# Substitutions in a minibinder against Proteus mirabilis 3-dehydroquinate dehydratase

The target was 3-dehydroquinate dehydratase from Proteus mirabilis.

Target sequence: MSENFHILLLNGPNLNLLGTREPETYGHLTLNDIVQSLSADAQALNVKLTHFQSNAEHELINKIHAARGNVDYILINPAAFTHTSVALRDALLGVNIPFIEIHLSNVYSREPFRHHSYLSDIATGVICGLGAEGYRFALQAAVNRLS

Starting binder: GKFEYSSNSKLIKEAVEEFNKFREERIAEFKELVEEYGLSNEEKFNISMEYAEEIDEIYYEFAMKAKSKEEKEEAFEVYNEFFEFFIKKINKI

Structure prediction before any mutation:
């Protein structure tokens, strides 16, 4: 039995639109660049990483449901669904897969009514305010907890 | 340019107004920062990320006021259209 752990990265609405790739020598920080870097990290950690981004709540829910029995840990940046999606919460509870919630900026530096997350009280943990590095830290944390 | 979205809903018209107020304010701010400081691409990305999260928060405020499923769905549609409109503008600066 030769199995690697399987980690699923989910990204919510519009995260695919952030950043720009310049035609010159400068690199850009886009979601795709984050995912490519994270895939390299996963390969070095000998874990399988799959990823999915959608603006459609039901597509994210379908991916979570399909993860049952397949995926060992979820990393999720819920974007706008952080504040609005009871359905996403219920899907995560239903599959009972541990997950880490990710935000690029520090949500706690905002007004108190913006602090609410439908996911944070059921997540293994929340990483926020660390930009793109938050994804890398979440991956490492998931791997550590699985090993 | 101004973001346009046609709706018969008073709430959605108010959301469009709020998104355009945000657009006007943040585009002016971003242009000033770029012109004065010559922001790197990483700095532009970080500022764009903060703006994107503010757009998400404006959407949340209006989504909570929606009284029907149809109005909630329209609020999300307006949000998605505005998000793309705004990020395309920022990316050209």
């Amino acid at each position: 039995m030769s199995e690697n752990f399987h980690i699923l990265l989910l990204n919510g609405p519009n995260l695919n639109l952030l950043g720009t790739r310049e035609p010159e020598t400068y690199g850009h920080l886009t979601l795709n660049d984050i995912v490519q870097s994270l895939s390299a990290d996963a390969q070095a950690l000998n874990v399988k990483l799959t990823h999915f981004q959608s603006n459609a709540e039901h597509e994210l829910i379908n991916k979570i449901h399909a993860a049952r029995g397949n995926v060992d840990y979820i990393l999720i940046n819920p974007a706008a669904f952080t504040h609005t999606s009871v359905a996403l919460r219920d899907a995560l509870l239903g599959v009972n897969i541990p997950f880490i919630e990710i935000h690029l900026s520090n949500v706690y530096s905002r007004e108190p009514f913006r602090h609410h997350s439908y996911l944070s009280d059921i997540a293994t943990g929340v990483i926020c305010g660390l930009g793109a590095e938050g994804y890398r830290f979440a991956l490492q944390a998931a791997v550590n907890r699985l090993s | 340019g101004k973001f346009e979205y046609s709706s018969n809903s008073k709430l959605i018209k108010e959301a469009v107004e709020e998104f355009n107020k945000f657009r006007e304010e943040r585009i002016a701010e971003f242009k000033e920062l770029v012109e004065e400081y010559g922001l790197s691409n990483e700095e532009k990305f970080n500022i764009s990320m903060e703006y994107a999260e503010e757009i998400d928060e404006i959407y949340y405020e209006f989504a909570m006021k929606a009284k029907s499923k149809e109005e909630k769905e329209e609020a999300f549609e307006v949000y998605n259209e505005f998000f793309e409109f705004f990020i395309k503008k920022i990316n050209k600066i």

All structures and changes in binding described here were predicted by a model, and none was measured.

## Y to R at position 60

With arginine here, the variant ranked lower than the starting binder. Y60 had rested against target H83, and R60 kept that contact while adding a hydrogen bond to the backbone of target F113. A flexible, charged chain probably suited this surface less well than an aromatic ring.

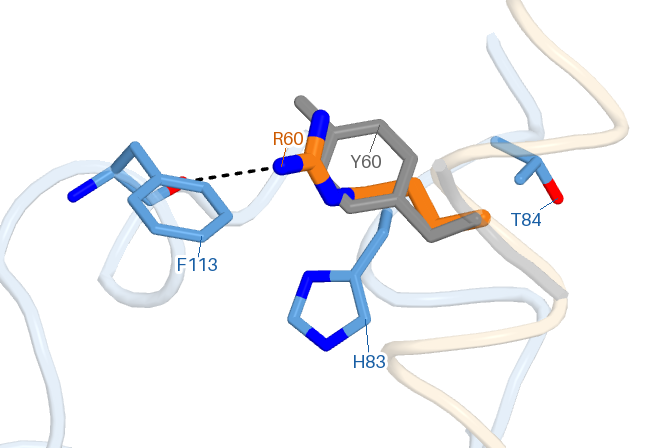
Y to R at position 60, with the old side chain in gray, the new one in orange, and target H83, T84 and F113 in blue. Here and below, any dashes link polar atoms that lie close in one sampled model; the text follows the consensus of the predictions, so the two can differ.

## E to Q at position 53, D to L at 56, E to D at 61

Together these substitutions made a far poorer predicted binder, which could not be placed reliably on the target. In the parent sequence, E53 hydrogen-bonded to target S105 and paired with target R110, D56 touched target A80, and E61 paired with target R114. Removing two negative charges and shortening a third acidic side chain plausibly weakened the attraction to those arginines.

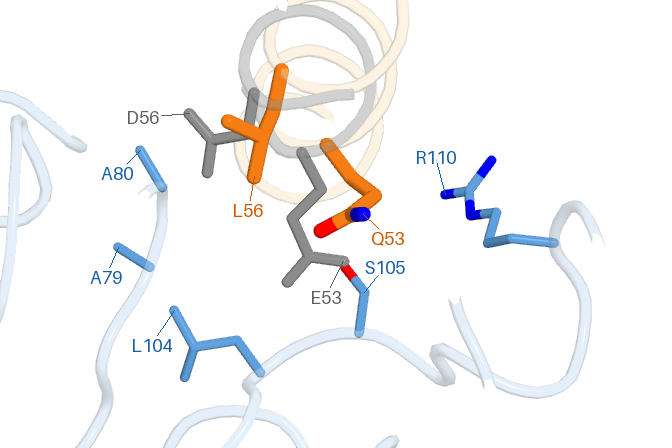
E to Q at position 53 and D to L at 56, with target A80, S105 and R110.

## E to Q at position 57, F to K at 76, F to L at 83

This variant ranked far lower, and its position on the target was uncertain. Binder E57 had formed salt bridges with target R110 and R114, F76 had covered target P13 and F81, and F83 had lain against target N14, L17 and L18. Losing the charge or either ring could have been responsible.

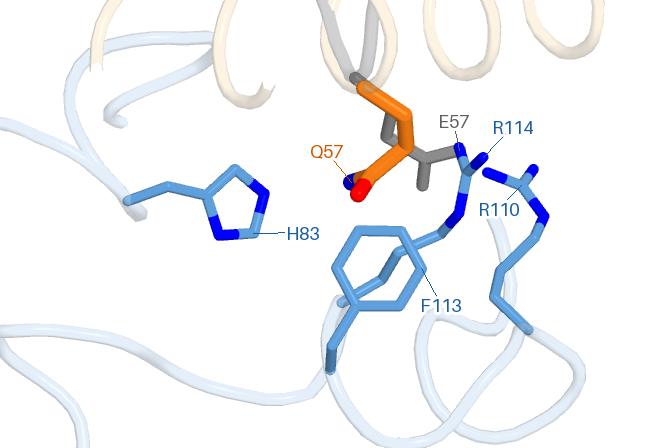
E to Q at position 57, overlaid on the parent's pose, with target H83, R110, F113 and R114.

## E to I at position 84

The predicted effect of isoleucine was neutral, so the parent sequence was kept. E84 had leaned on target L17, which I84 only grazed, while other contacts came and went. A hydrophobic side chain apparently offered little where it hardly reached the target.

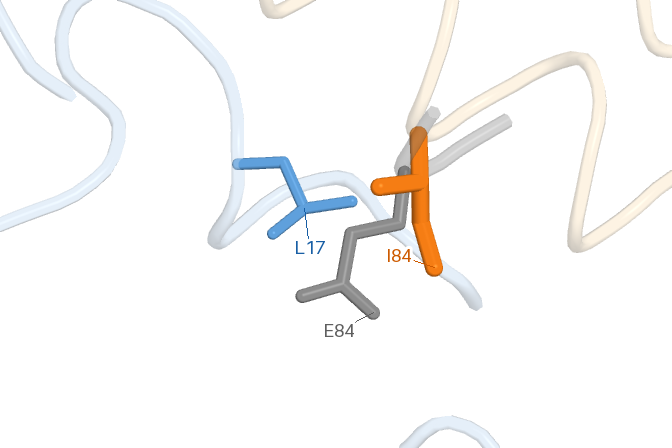
E to I at position 84, with target L17.

## F to L at position 45, E to D at 57, F to R at 83

The modelled interface deteriorated sharply, leaving no dependable pose. Binder F45 had contacted target L18, G19 and L29. Leucine reduced that bulk, D57 had less reach toward the target arginines, and R83 put a charge where a ring had met target leucines. Their effects could not be separated.

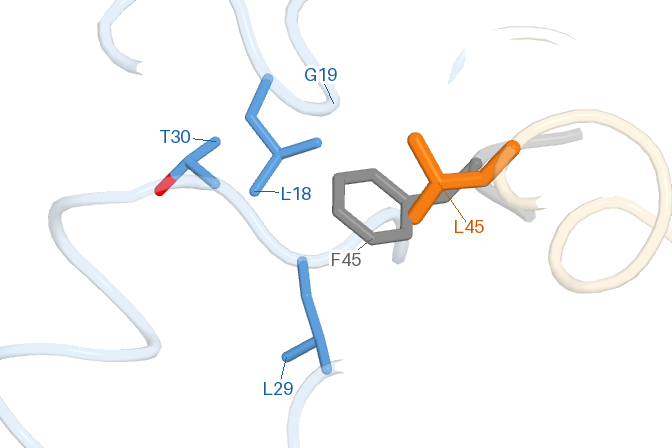
F to L at position 45, with target L18, G19, L29 and T30.

## M to I at position 49, E to D at 50

This pair made a far better predicted binder and became the parent sequence. M49 had packed against target L104, whereas I49 only brushed target S105. E50 had scarcely reached target R110, but the shorter D50 formed a salt bridge with it.

Binder E53 also gained a salt bridge with target R114, and binder Y60 a hydrogen bond to the backbone of target A80, although some other contacts with target A80 and S105 disappeared. The helix may have settled more favorably against the arginines, but neither substitution was tested alone.

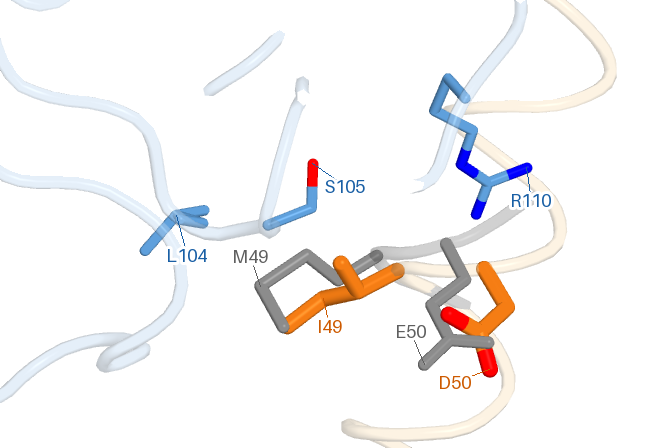
M to I at position 49 and E to D at 50, with target L104, S105 and R110.

## E to S at position 54, E to K at 57, N to I at 91

The predicted effect was strongly negative. K57 paired with target E111 and touched target F113, but the salt bridges from E57 to target R110 and R114 were gone, as was the one from binder E53 to R114. Position 54 remained peripheral, and I91 only skimmed the loop where N91 had met target T20. The charge reversal seemed the likeliest cause.

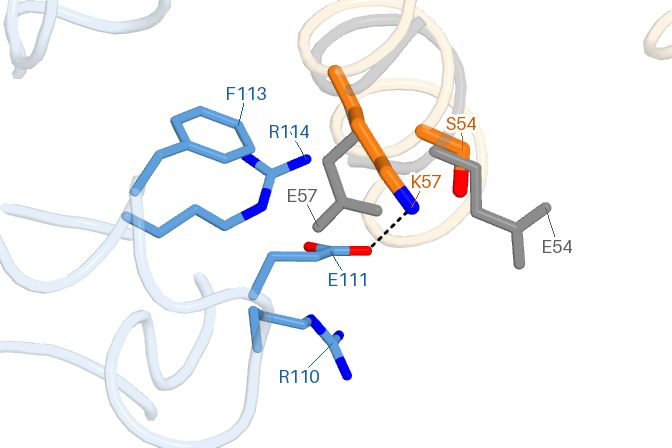
E to K at position 57 and E to S at 54, with target R110, E111, F113 and R114.

## F to Y at position 45, D to N at 50, F to W at 83

The variant ranked far below the parent sequence and had no trustworthy placement. N50 lacked the charge that had paired with target R110, while Y45 and W83 enlarged two side chains beside target L18. Crowding and lost attraction were both possible explanations.

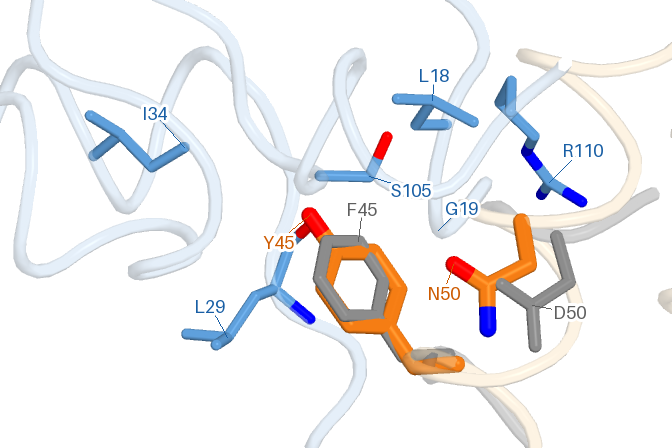
F to Y at position 45 and D to N at 50, with target L18, G19, L29 and R110.

## N to R at position 41, E to Q at 57

A much poorer predicted binder resulted. N41 had made only glancing contacts, whereas R41 touched target G27 and brought its positive charge close to target R21. Q57 lay against target E111 and F113 without the salt bridges of E57. Both changes looked electrostatically unfavorable.

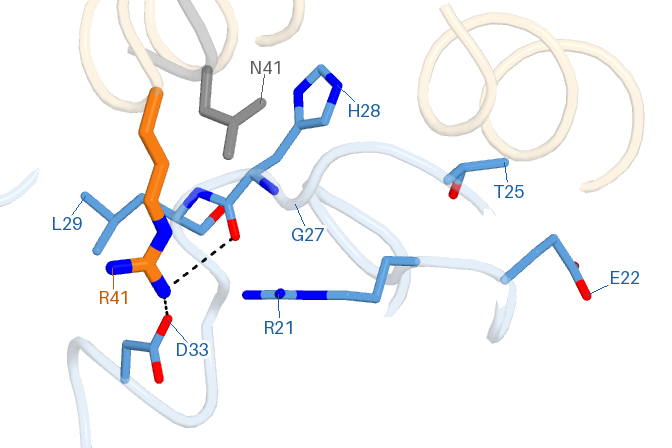
N to R at position 41, with target R21, E22, T25 and G27.

## F to W at position 76, F to N at 83

These substitutions ranked far lower, with a pose too uncertain to interpret. W76 may have been too bulky for the site at target P13 and F81, and the small, polar N83 probably could not replace a ring against target L17 and L18.

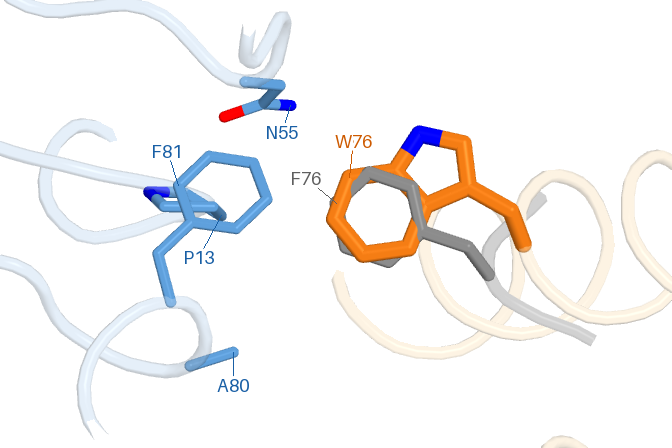
F to W at position 76, with target P13, N55, A80 and F81.

## S to Q at position 48

With glutamine, the modelled interface improved, and the substitution was carried forward. S48 had made no consistent contact, while Q48 hydrogen-bonded to the backbone of target G19. The longer side chain presumably spanned a gap that serine could not, without disturbing other contacts.

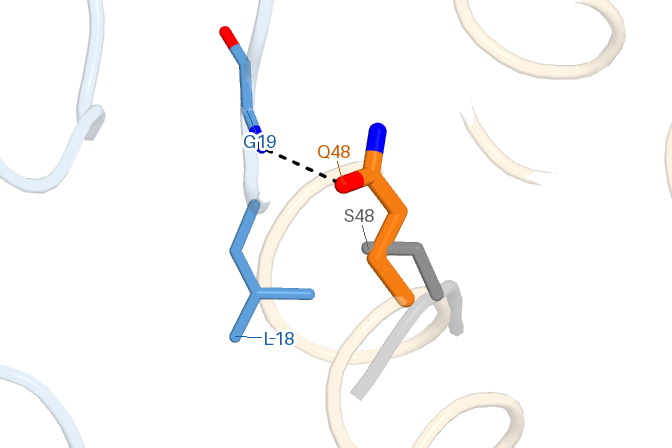
S to Q at position 48, with target L18 and G19.

## Q to F at position 48, A to M at 52

The predicted effect was negative. F48 rested on target G19, but its ring could not supply the hydrogen bond. M52 pressed against target L18, which A52 had only grazed, while binder F83 lost its contact with that leucine. The added bulk may have displaced useful packing.

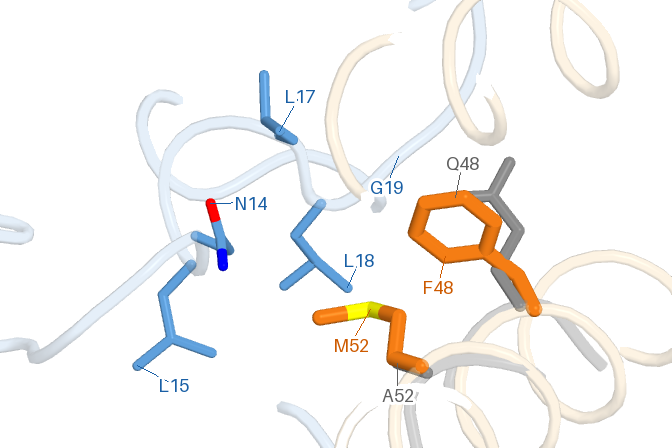
Q to F at position 48 and A to M at 52, with target L17, L18 and G19.

## Q to N at position 48, F to L at 83

This variant was a far poorer predicted binder and found no convincing pose. N48 may have been too short to reach target G19, and L83, although hydrophobic, offered less surface than phenylalanine to target N14, L17 and L18.

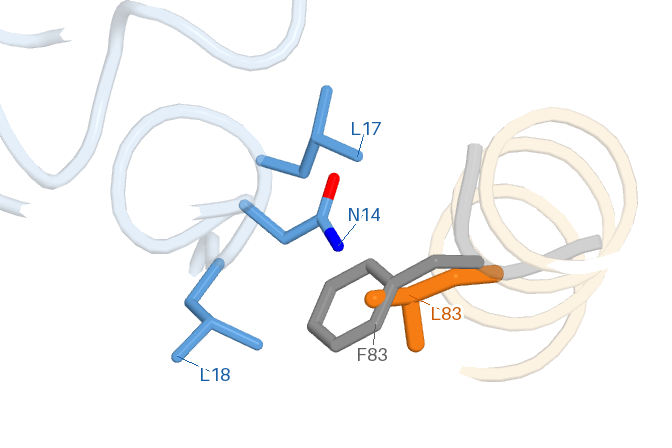
F to L at position 83, with target N14, L17 and L18.

## F to I at position 45, N to S at 80, F to L at 83

The modelled interface deteriorated greatly, and the new contacts could not be established. Binder N80 had hydrogen-bonded to target N14, and both rings had touched target L18. All three side chains shrank, but the recurrence of L83 in poorly ranked variants made it the main suspect.

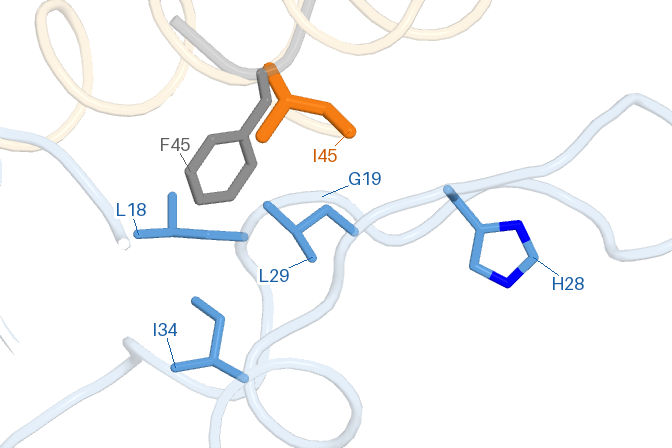
F to I at position 45, with target L18, G19, L29 and I34.

## F to L at position 45, Y to F at 79, N to L at 80

This combination ranked higher and became the parent sequence. L45 still contacted target L18 and L29, F79 stayed against target A80, and L80 met target N55. Binder N41 also gained a contact with target T20.

The hydrogen bonds from Y79 and N80 to target N14 disappeared, as did the salt bridge from binder D50 to target R110. Polar groups must shed water to enter an interface, so nonpolar packing may have been the better trade. The result also suggested that L45 had not been the main problem when it accompanied D57 and R83.

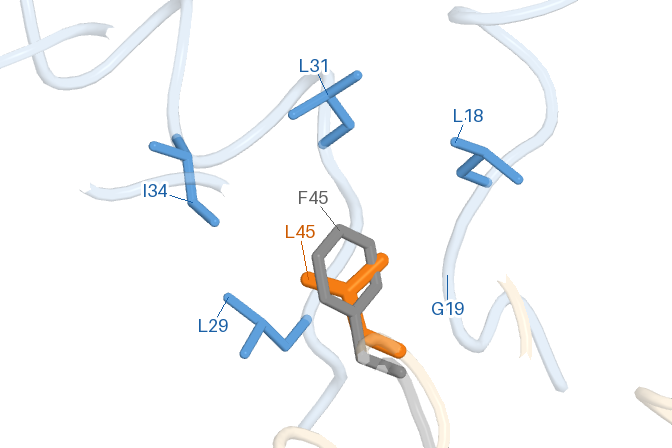
F to L at position 45, with target L18, L29, L31 and I34.

## F to W at position 83

On its own, tryptophan had a strongly negative predicted effect. W83 kept the contacts of F83 with target N14, L17 and L18 and added a hydrogen bond to the N14 backbone. Elsewhere, binder N41, Q48 and E57 lost packing while other residues gained contacts. These shifts did not clearly explain so large a drop, though the bigger ring may have altered how the binder sat.

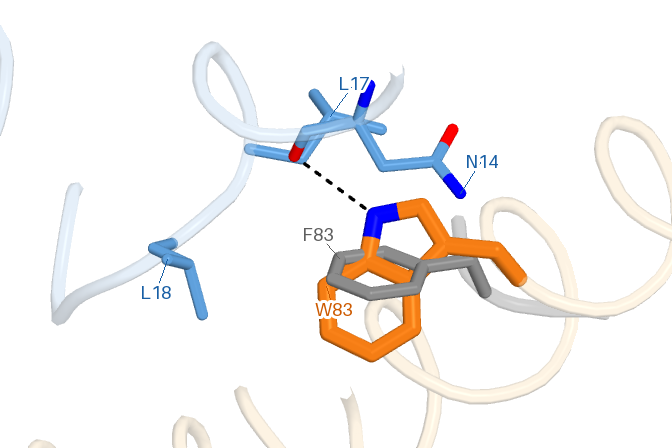
F to W at position 83, with target N14, L17 and L18.

## N to D at position 41, Y to A at 60, F to Y at 79

The variant ranked lower. Y60 had contacted target A80, H83, T84, F113 and R114, whereas A60 retained only H83. D41 lost the contact with target T20, and Y79 restored a hydrogen bond to target N14. Binder E53 also lost its hydrogen bond to target S105 and its salt bridge with target R114. Removing the Y60 ring was a likely cause, though not an isolated one.

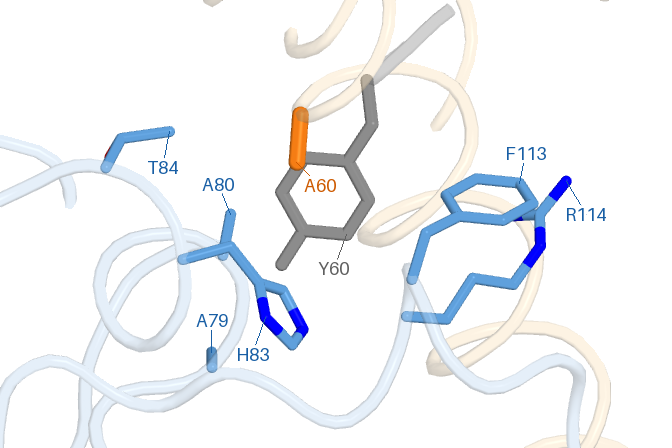
Y to A at position 60, with target A80, H83, T84, F113 and R114.

## The final sequence and what this target wants

The best design ranked far above the start. It carried F to L at position 45, S to Q at 48, M to I at 49, E to D at 50, Y to F at 79 and N to L at 80.

Final binder: GKFEYSSNSKLIKEAVEEFNKFREERIAEFKELVEEYGLSNEEKLNIQIDYAEEIDEIYYEFAMKAKSKEEKEEAFEVFLEFFEFFIKKINKI

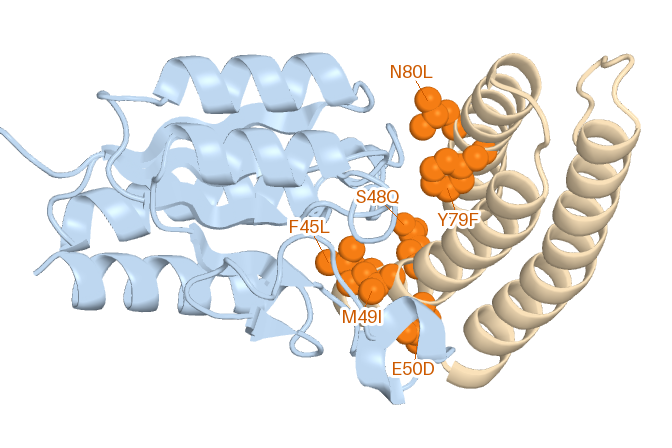
The final complex, with the target in pale blue, the binder in pale orange and the substituted side chains as orange spheres.

The predictions favored glutamates at binder positions 53 and 57, facing target S105, R110 and R114, although these were only ever changed alongside other residues. They also favored tyrosine at 60, near target H83 and F113, and glutamine at 48, reaching the backbone of target G19. Binder I49 and D50 together gave the largest gain.

For hydrophobic packing, the predictions favored binder F83 against target L17 and L18, with binder L45, F79 and L80 as a group. Binder F76 was retained against target P13 and F81, but its importance remained uncertain because it was never changed without F83.

By these predictions, the changes to avoid were removing negative charge opposite the target arginines, losing the ring at binder position 60 and, above all, replacing binder F83. Every variant that replaced it ranked far lower, even one that gained a hydrogen bond.